The starting design is a helical minibinder of 63 residues, set against the RNA-directed DNA polymerase from mobile element jockey of Amphibalanus amphitrite, or possibly one domain of it.

Target sequence: MLHILRTHIRPVLEYASVVWNTGYIDDLRSLEAVQRLWTRHIKDLQNMEYGDRLRQLNLFSVKGRLIRSDLIKCWKIFHSPGPIKPSDLWELSSERRTRGHQLKITVRRCQLDTRSRFFSERVVNEWNALPDSTVTSTSLAEFKSSLLKVLGDRLFDYFV

Starting binder: QDDEDDEDEEINFLILLALAKEYKKSKNPSRREKIMDVIPEIMQNPDEMSPDEAIAKLEKVIQ

The predicted pose of the binder on its target:
């Protein structure tokens, strides 16, 4: 049983993390609810609002972890060699802008932001909004550090 | 090193989603309690918890 789970589950999970599973929203809300419940059991925090509990614990919300994870994955696809190329997922915008960065992804007009479940669709607006200095980070460590500053308090915004 | 850590974080996040799904599904109070004990261990130690460790915790809860 254990060997079968490790042999078969791990490759499936790794593959899904690259191409992204579209069934996440209810599961994400459930995980947020479990974290909300769990953090209420911590001594001296039980009467504190959930977002404030997260800030006190320096613990990102589930929503914040998703946004951070999506942007890191997007940066790695653009800047690191790997099996997935940007052209497999996205079309780069040919429009020049006076602000923002040079790796903007084309936003399709018929895309529904509030219902986008695919990683490659939901990340686009967040990626396009990043500052140039963040997108042009020269290493993953630099990107992660810059991203924390850019996201700020959004890392503690949570699913209801 | 950083790439491997990020992959482990992604796998652990998927394992956390599986645990949350099991929590929602289960009517067994003992199983729900075990899940509530396991999820924080994974969430608080993302850099120190290997996917194999997290998978083992998931299997212990399921069975």
């Amino acid at each position: 049983m254990l060997h079968i789970l490790r042999t078969h589950i791990r490759p499936v999970l790794e593959y899904a993390s690259v191409v992204w599973n579209t069934g996440y929203i209810d599961d994400l809300r459930s995980l947020e609810a479990v974290q909300r419940l769990w953090t209420r059991h911590i001594k001296d925090l039980q009467n504190m609002e959930y977002g404030d509990r997260l800030r006190q614990l320096n613990l990102f919300s589930v929503k914040g972890r998703l946004i951070r994870s999506d942007l890191i994955k997007c940066w790695k696809i653009f800047h690191s060699p790997g099996p997935i190329k940007p052209s497999d997922l996205w079309e780069l915008s040919s429009e020049r802008r006076t602000r923002g960065h040079q790796l903007k992804i084309t936003v399709r007009r018929c895309q529904l932001d509030t219902r986008s479940r695919f990683f490659s669709e939901r990340v686009v607006n967040e990626w396009n909004a990043l500052p140039d200095s963040t997108v042009t980070s020269t290493s993953l460590a630099e990107f992660k550090s810059s991203l924390l500053k850019v996201l700020g308090d959004r890392l503690f915004d949570y699913f209801v | 090193q950083d790439d491997e850590d990020d992959e482990d974080e992604e796998i652990n996040f998927l394992i956390l989603l599986a645990l949350a799904k099991e929590y929602k599904k289960s009517k067994n109070p003992s199983r729900r309690e075990k899940i509530m004990d396991v999820i924080p261990e994974i969430m608080q130690n993302p850099d120190e918890m290997s996917p194999d460790e997290a998978i083992a915790k998931l299997e212990k809860v399921i069975q």

The binder's first helix supplies most of the interface. Its D6, E9 and K21 form salt bridges with the target's K76 and K144, R68, and D27, respectively, while its F13, L16, L17 and A20 gather around the target's L31. The second helix lies against the target's V34 and W38, and the third reaches the target's L5 through E59. All structures and binding effects described here are computed predictions, and none has been measured.

The modeled complex suggests that P to R at position 40 leaves binding about where it is in the starting design, the initial running best. Both side chains rest against the target's W38. The aliphatic stem of arginine can probably stand in for the proline ring, but its charge finds no partner.

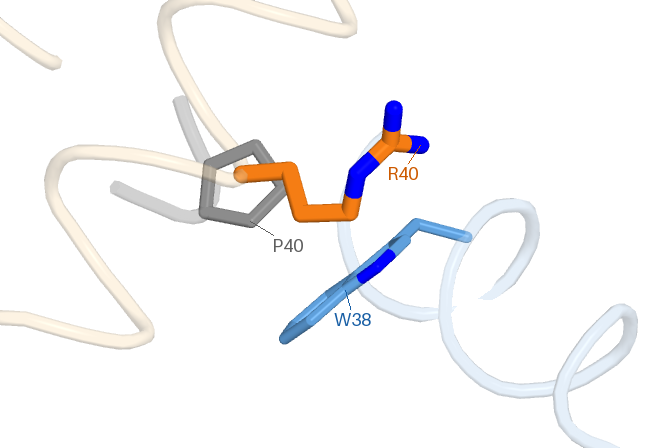
P to R at position 40 beside the target's W38, with the old side chain gray, the new one orange and target residues blue. Here and below, any dashes link polar atoms that lie close in one sampled model; a bond that most other predictions lack is treated as absent in the text.

The predicted effect of D to G at position 3 is that binding gets neither stronger nor weaker. Aspartate only grazes the target's K76 and L140, and glycine does the same, so this side chain appears to contribute little.

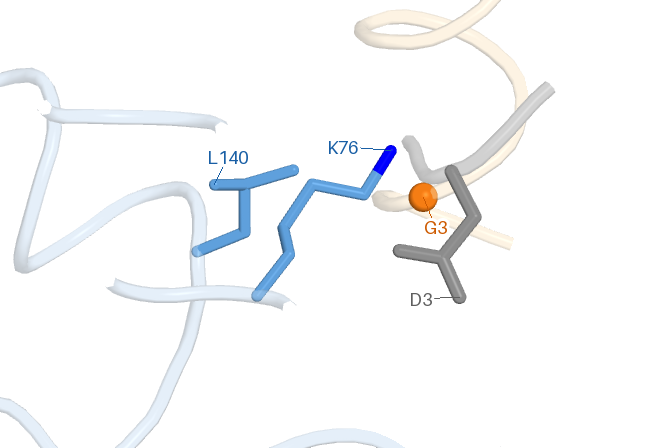
D to G at position 3, with the target's K76 and L140.

The mutation E to M at position 9 is predicted to reduce affinity. Glutamate forms a salt bridge with the target's R68, which neutral methionine cannot reproduce. The mutant has no reliable modeled placement, so its contacts are unknown, but the missing charge is a plausible cause. The running best keeps E9.

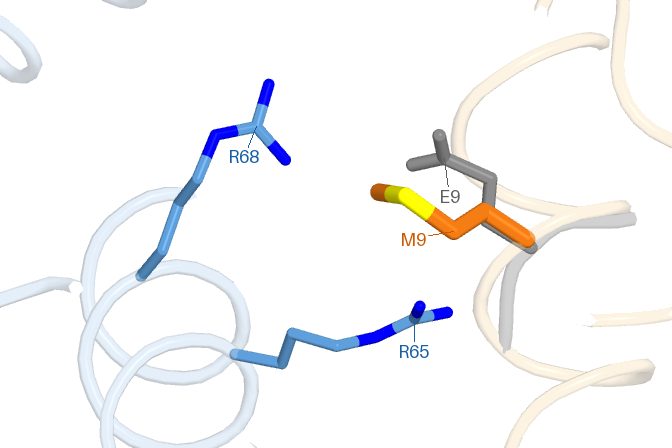
E to M at position 9, with the target's R65 and R68.

For L to F at position 16, P to G at 40 and E to L at 59 together, the prediction is affinity-neutral. The binder shifts: position 16 trades the target's L31 for Q35, position 59 trades L5 for H8, and G40 hardly reaches W38. The binder's F13 and L17 both leave the target's L28, while its E9 gains a salt bridge to K144. Gains and losses seem to cancel, and the mutations are not kept.

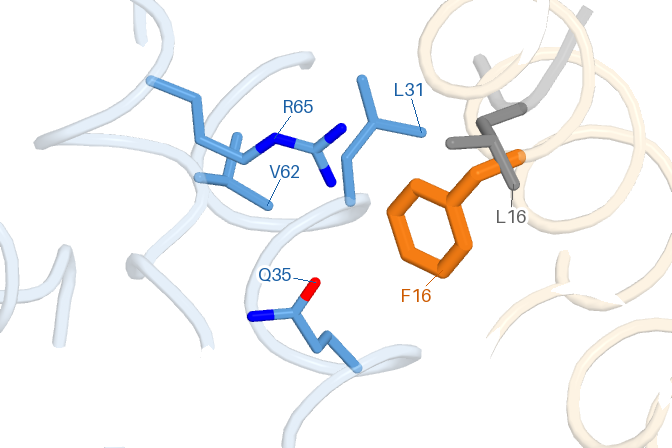
L to F at position 16, with the target's L31, Q35, V62 and R65.

Relative to the running best, E to W at position 10 makes the predicted interaction weaker. Glutamate lies at the edge of contact with the target's K73, whereas tryptophan settles against A16, W20 and S69. The added contacts do not explain the decline; an acid may simply suit the neighborhood of a lysine better than a bulky ring does.

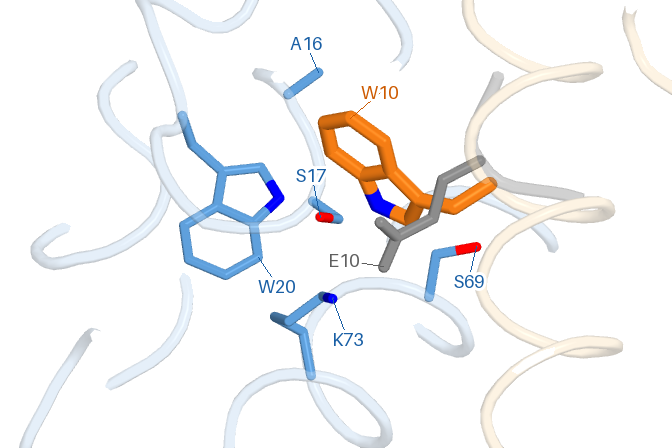
E to W at position 10, with the target's A16, S17, W20, S69 and K73.

The modeled complex suggests that combining E to G at position 9, K to L at 21 and M to N at 36 loosens binding. The mutant cannot be placed with confidence. It lacks the charges that paired with the target's R68 and D27, and puts a short polar group where methionine met V34, L37 and W38. Any of these could contribute.

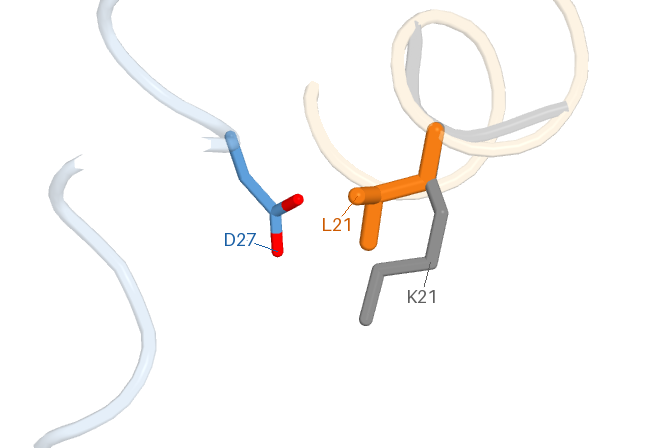
K to L at position 21 near the target's D27, with the mutant laid onto the earlier design's pose.

The predicted effect of Q to L at position 44 with E to K at 59 is that binding gets stronger. Leucine retains glutamine's contact with the target's W38 and adds the target's L59, a natural match of nonpolar surfaces. The binder's M43 also reaches W38, while its K59 gives up L5 and finds no lasting partner. The contacts point toward the leucine, though neither mutation is tested alone. Both enter the running best.

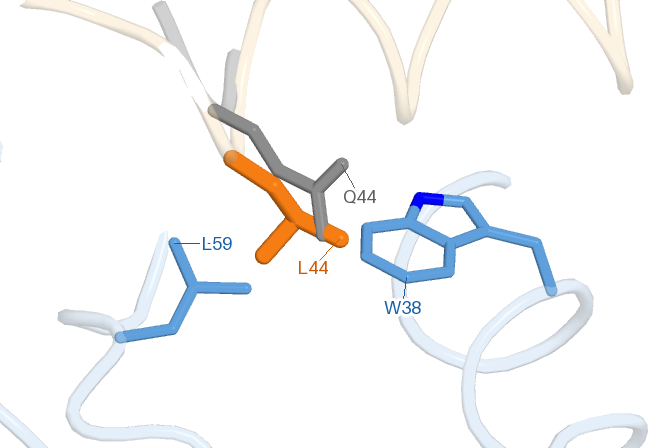
Q to L at position 44, with the target's W38 and L59.

The mutant combining L to K at position 14, M to F at 36 and L to V at 44 is predicted to have lower affinity. K14 lies against the target's L13 and W20, where leucine had no steady contact in the running best. F36 keeps the target's L37 and W38 but misses V34, and the shorter V44 exchanges W38 and L59 for a backbone hydrogen bond to R65. Poorer nonpolar packing may be responsible, and the mutations are dropped.

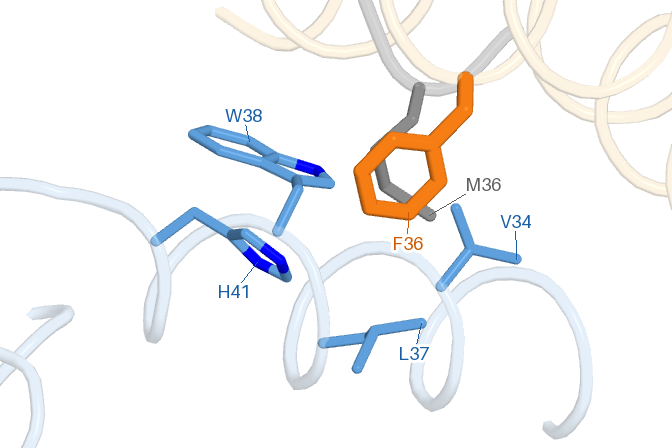
M to F at position 36, with the target's V34, L37, W38 and H41.

The prediction for L to I at position 17 is affinity-enhancing. Isoleucine stays against the target's Y24, D27 and L28 but lets go of L31. Elsewhere, the binder's E4 pairs with the target's R6, and its L14 meets L13. The local contacts do not explain the gain, although the differently branched side chain may seat the helix more comfortably. I17 joins the running best.

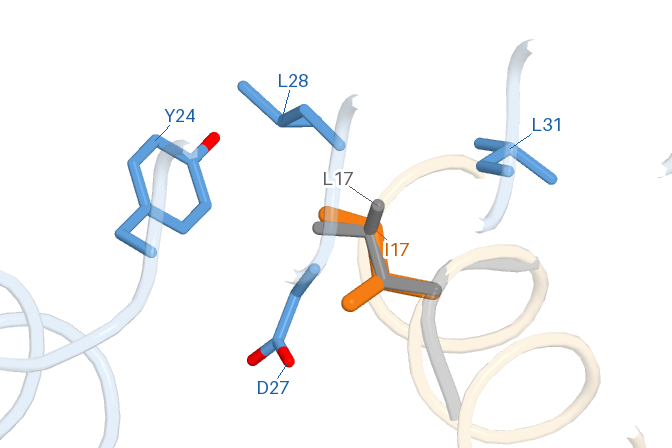
L to I at position 17, with the target's Y24, D27, L28 and L31.

Relative to the running best, E to Q at position 7 with M to W at 36 makes the predicted interaction far weaker. Position 7 loses a marginal contact with the target's R6, and tryptophan moves off V34 toward H41 while retaining L37 and W38. The binder's I17 also loses Y24, its M43 loses L31, and its E4 loses R6. These scattered losses suggest that the large ring disturbs the fit, though the removed charge may share the blame.

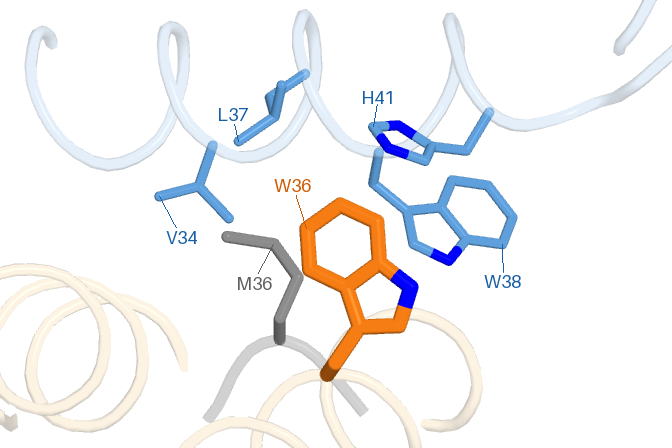
M to W at position 36, with the target's V34, L37, W38 and H41.

The modeled complex suggests that K to R at position 21, M to T at 43 and I to Y at 55 together tighten binding greatly. Arginine preserves the salt bridge to the target's D27. Threonine leaves the target's L31 and Q35, keeps W38 and gains L59, while the binder's I39 picks up L31. Tyrosine lies against the target's L5 and I9, where isoleucine only brushed I9. A smaller residue on the second helix and a longer one on the third may improve the fit, but their shares cannot be separated. All three are carried forward.

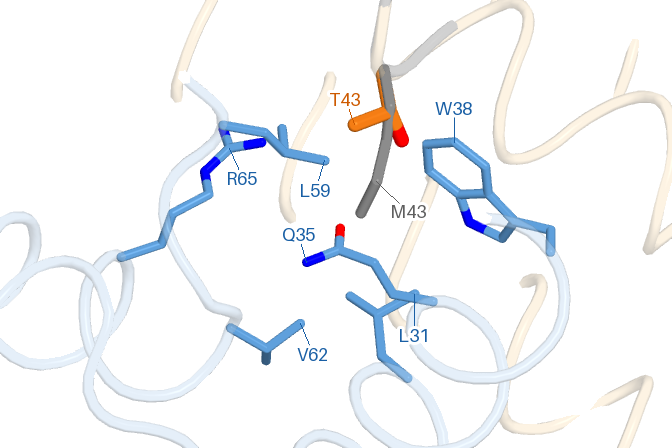
M to T at position 43, with the target's L31, Q35, W38, L59, V62 and R65.

The expected effect of P to R at position 40, now in this new background, is that binding stays about the same. Arginine again takes over proline's contact with the target's W38. The binder's L14 and D52 lose the target's L13 and L5, respectively, at no evident cost. Proline stays.

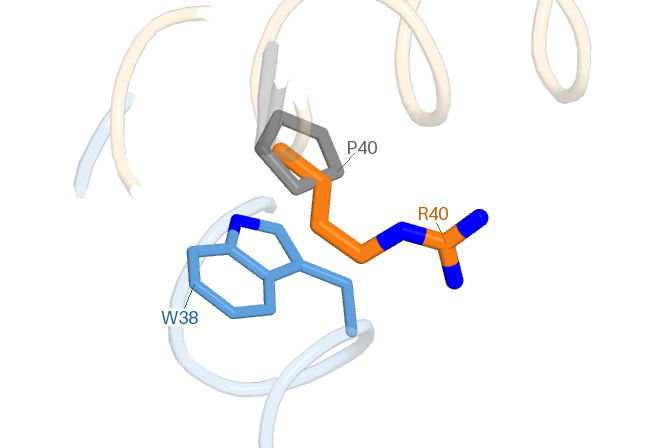
P to R at position 40, with the target's W38.

The pair E to D at position 10 and L to M at 58 is predicted to be affinity-neutral. In the running best, E10 forms a salt bridge with the target's K73. Aspartate preserves it, though it also sits near the like charge of the target's E14. Neither residue at position 58 engages the target consistently. Either acid seems adequate at position 10, and the running best is unchanged.

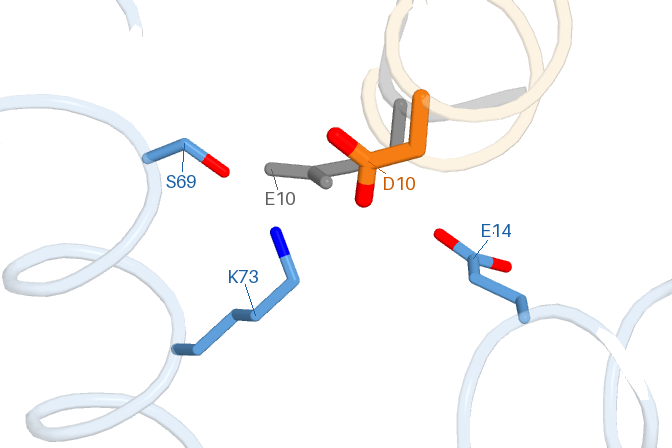
E to D at position 10, with the target's E14, S69 and K73.

The prediction for F to M at position 13 is no clear change in affinity. Methionine keeps the target's R65 but loses L28 and L31. Elsewhere some contacts lapse and others form, including a salt bridge from the binder's D3 to the target's K76, which may compensate. The aromatic ring appears replaceable, but F13 is retained.

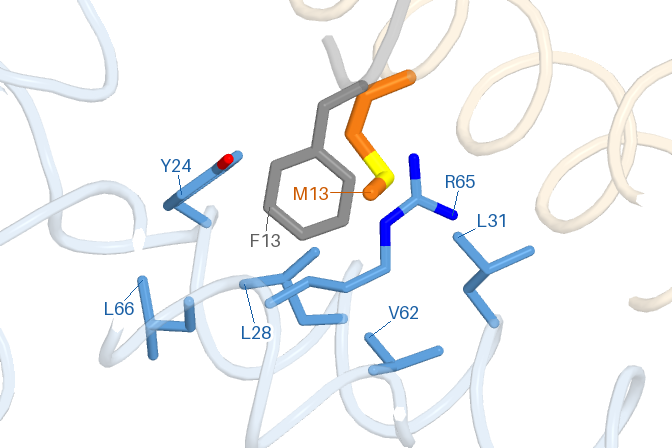
F to M at position 13, with the target's Y24, L28, L31, V62, R65 and L66.

Relative to the running best, L to A at position 14 makes the predicted interaction neither stronger nor weaker. Leucine rests on the target's L13 and S17, whereas alanine scarcely reaches L13. This contact comes and goes among the mutants and probably carries little weight. Leucine remains.

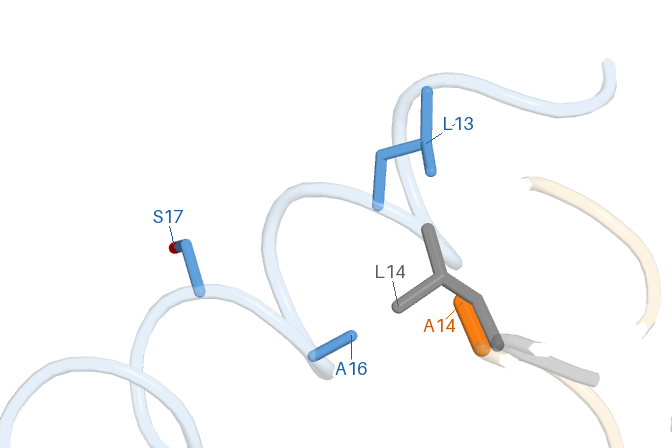
L to A at position 14, with the target's L13, A16 and S17.

The modeled complex suggests that F to L at position 13, L to D at 14 and A to Q at 20 together loosen binding severely. The new leucine only skims the target's L28, L31 and R65. D14 and Q20 form hydrogen bonds with the target's S17 and D27, but also hold polar groups against its L13 and L31, and the binder's I39 loses L31. Since positions 13 and 14 each tolerate lost contacts, the cost may come from burying polar groups or crowding the alanine's site. None is isolated here.

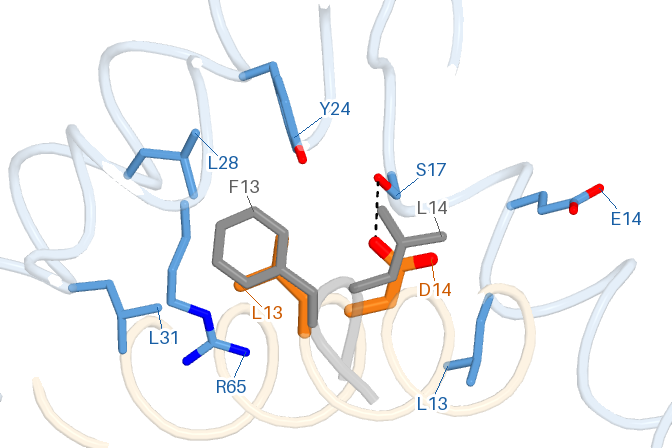
F to L at position 13 and L to D at 14, with the target's L13, E14, S17, Y24, L28, L31 and R65.

The computed effect of M to L at position 36 is little change in binding, and methionine stays. Leucine keeps the target's L37 but gives up V34 and W38. Losing V34 is therefore unlikely to explain, by itself, the decline of the mutants with aromatic residues here; ring bulk or the accompanying mutations are better candidates.

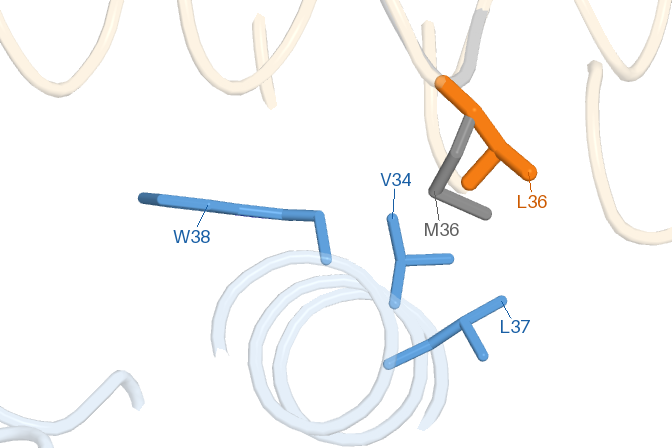
M to L at position 36, with the target's V34, L37 and W38.

The mutation D to N at position 8 is predicted to be affinity-neutral and is not kept. Aspartate forms a salt bridge with the target's R6, while asparagine has no stable partner. This ion pair seems dispensable, perhaps because other acids lie close by on the binder.

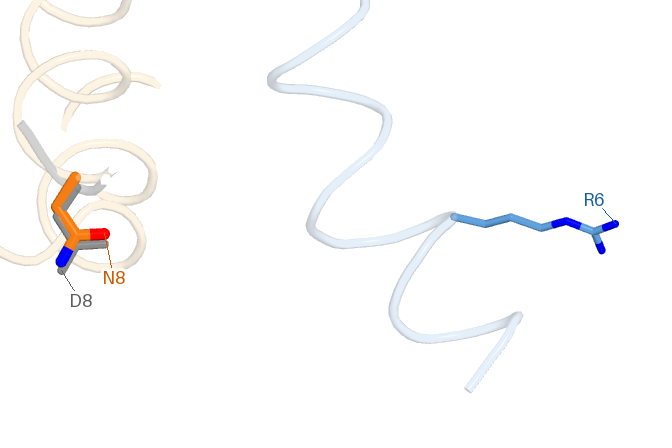
D to N at position 8, with the target's R6.

For E to D at position 10, F to M at 13 and I to T at 39 together, the prediction is strongly affinity-reducing. No dependable binding arrangement emerges. The first two mutations were tolerated in separate mutants, so suspicion falls on position 39, where a smaller, polar threonine replaces an isoleucine nestled among the target's L31, V34 and W38. The combination itself could also be at fault.

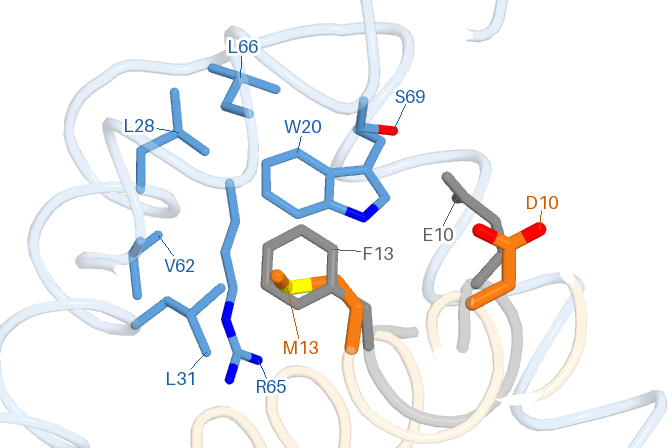
F to M at position 13 and E to D at 10, with the target's W20, L28, L31, V62, R65, L66 and S69.

The best design overall carries I17, R21, T43, L44, Y55 and K59. It has a confidently modeled interface and is predicted to bind far better than the start.

Final binder: QDDEDDEDEEINFLILIALAREYKKSKNPSRREKIMDVIPEITLNPDEMSPDEAYAKLKKVIQ

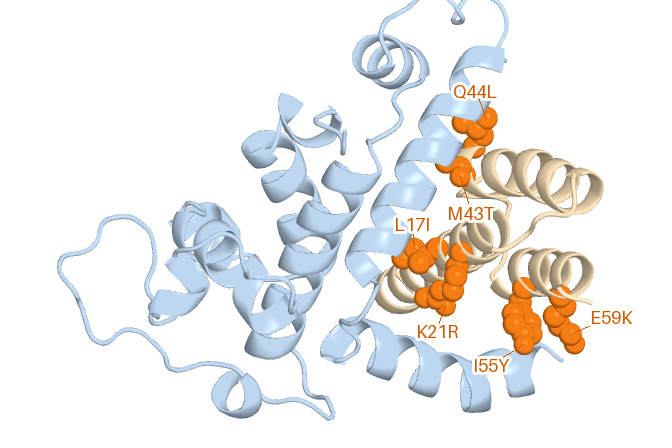
The final complex, with the target pale blue, the binder pale orange and side chains that differ from the start as orange spheres.

Against this target, the predictions favor a nonpolar center flanked by complementary charges. On the first helix, they favor acids at binder positions 9 and 10, facing the target's R68, K144 and K73, while the acids at 3 and 8 are dispensable. Further along, isoleucine at 17 fits against the target's Y24 and L28, position 13 accepts phenylalanine or methionine, and the best design has alanine at 20 and a basic residue at 21 facing the target's D27.

On the second helix, the favored arrangement covers the target's V34, L37, W38 and L59 with methionine or leucine at 36, isoleucine at 39, threonine at 43 and leucine at 44, while position 40 is permissive. On the third, tyrosine at 55 reaches the target's L5 and I9. The evidence for positions 20, 21, 39, 43, 44 and 55 comes only from combined mutations.

The predictions argue most directly against replacing the acid at 9 with methionine or the acid at 10 with tryptophan. More tentatively, they disfavor aromatic bulk at 36, charge at 14, and polar side chains at 20 and 39.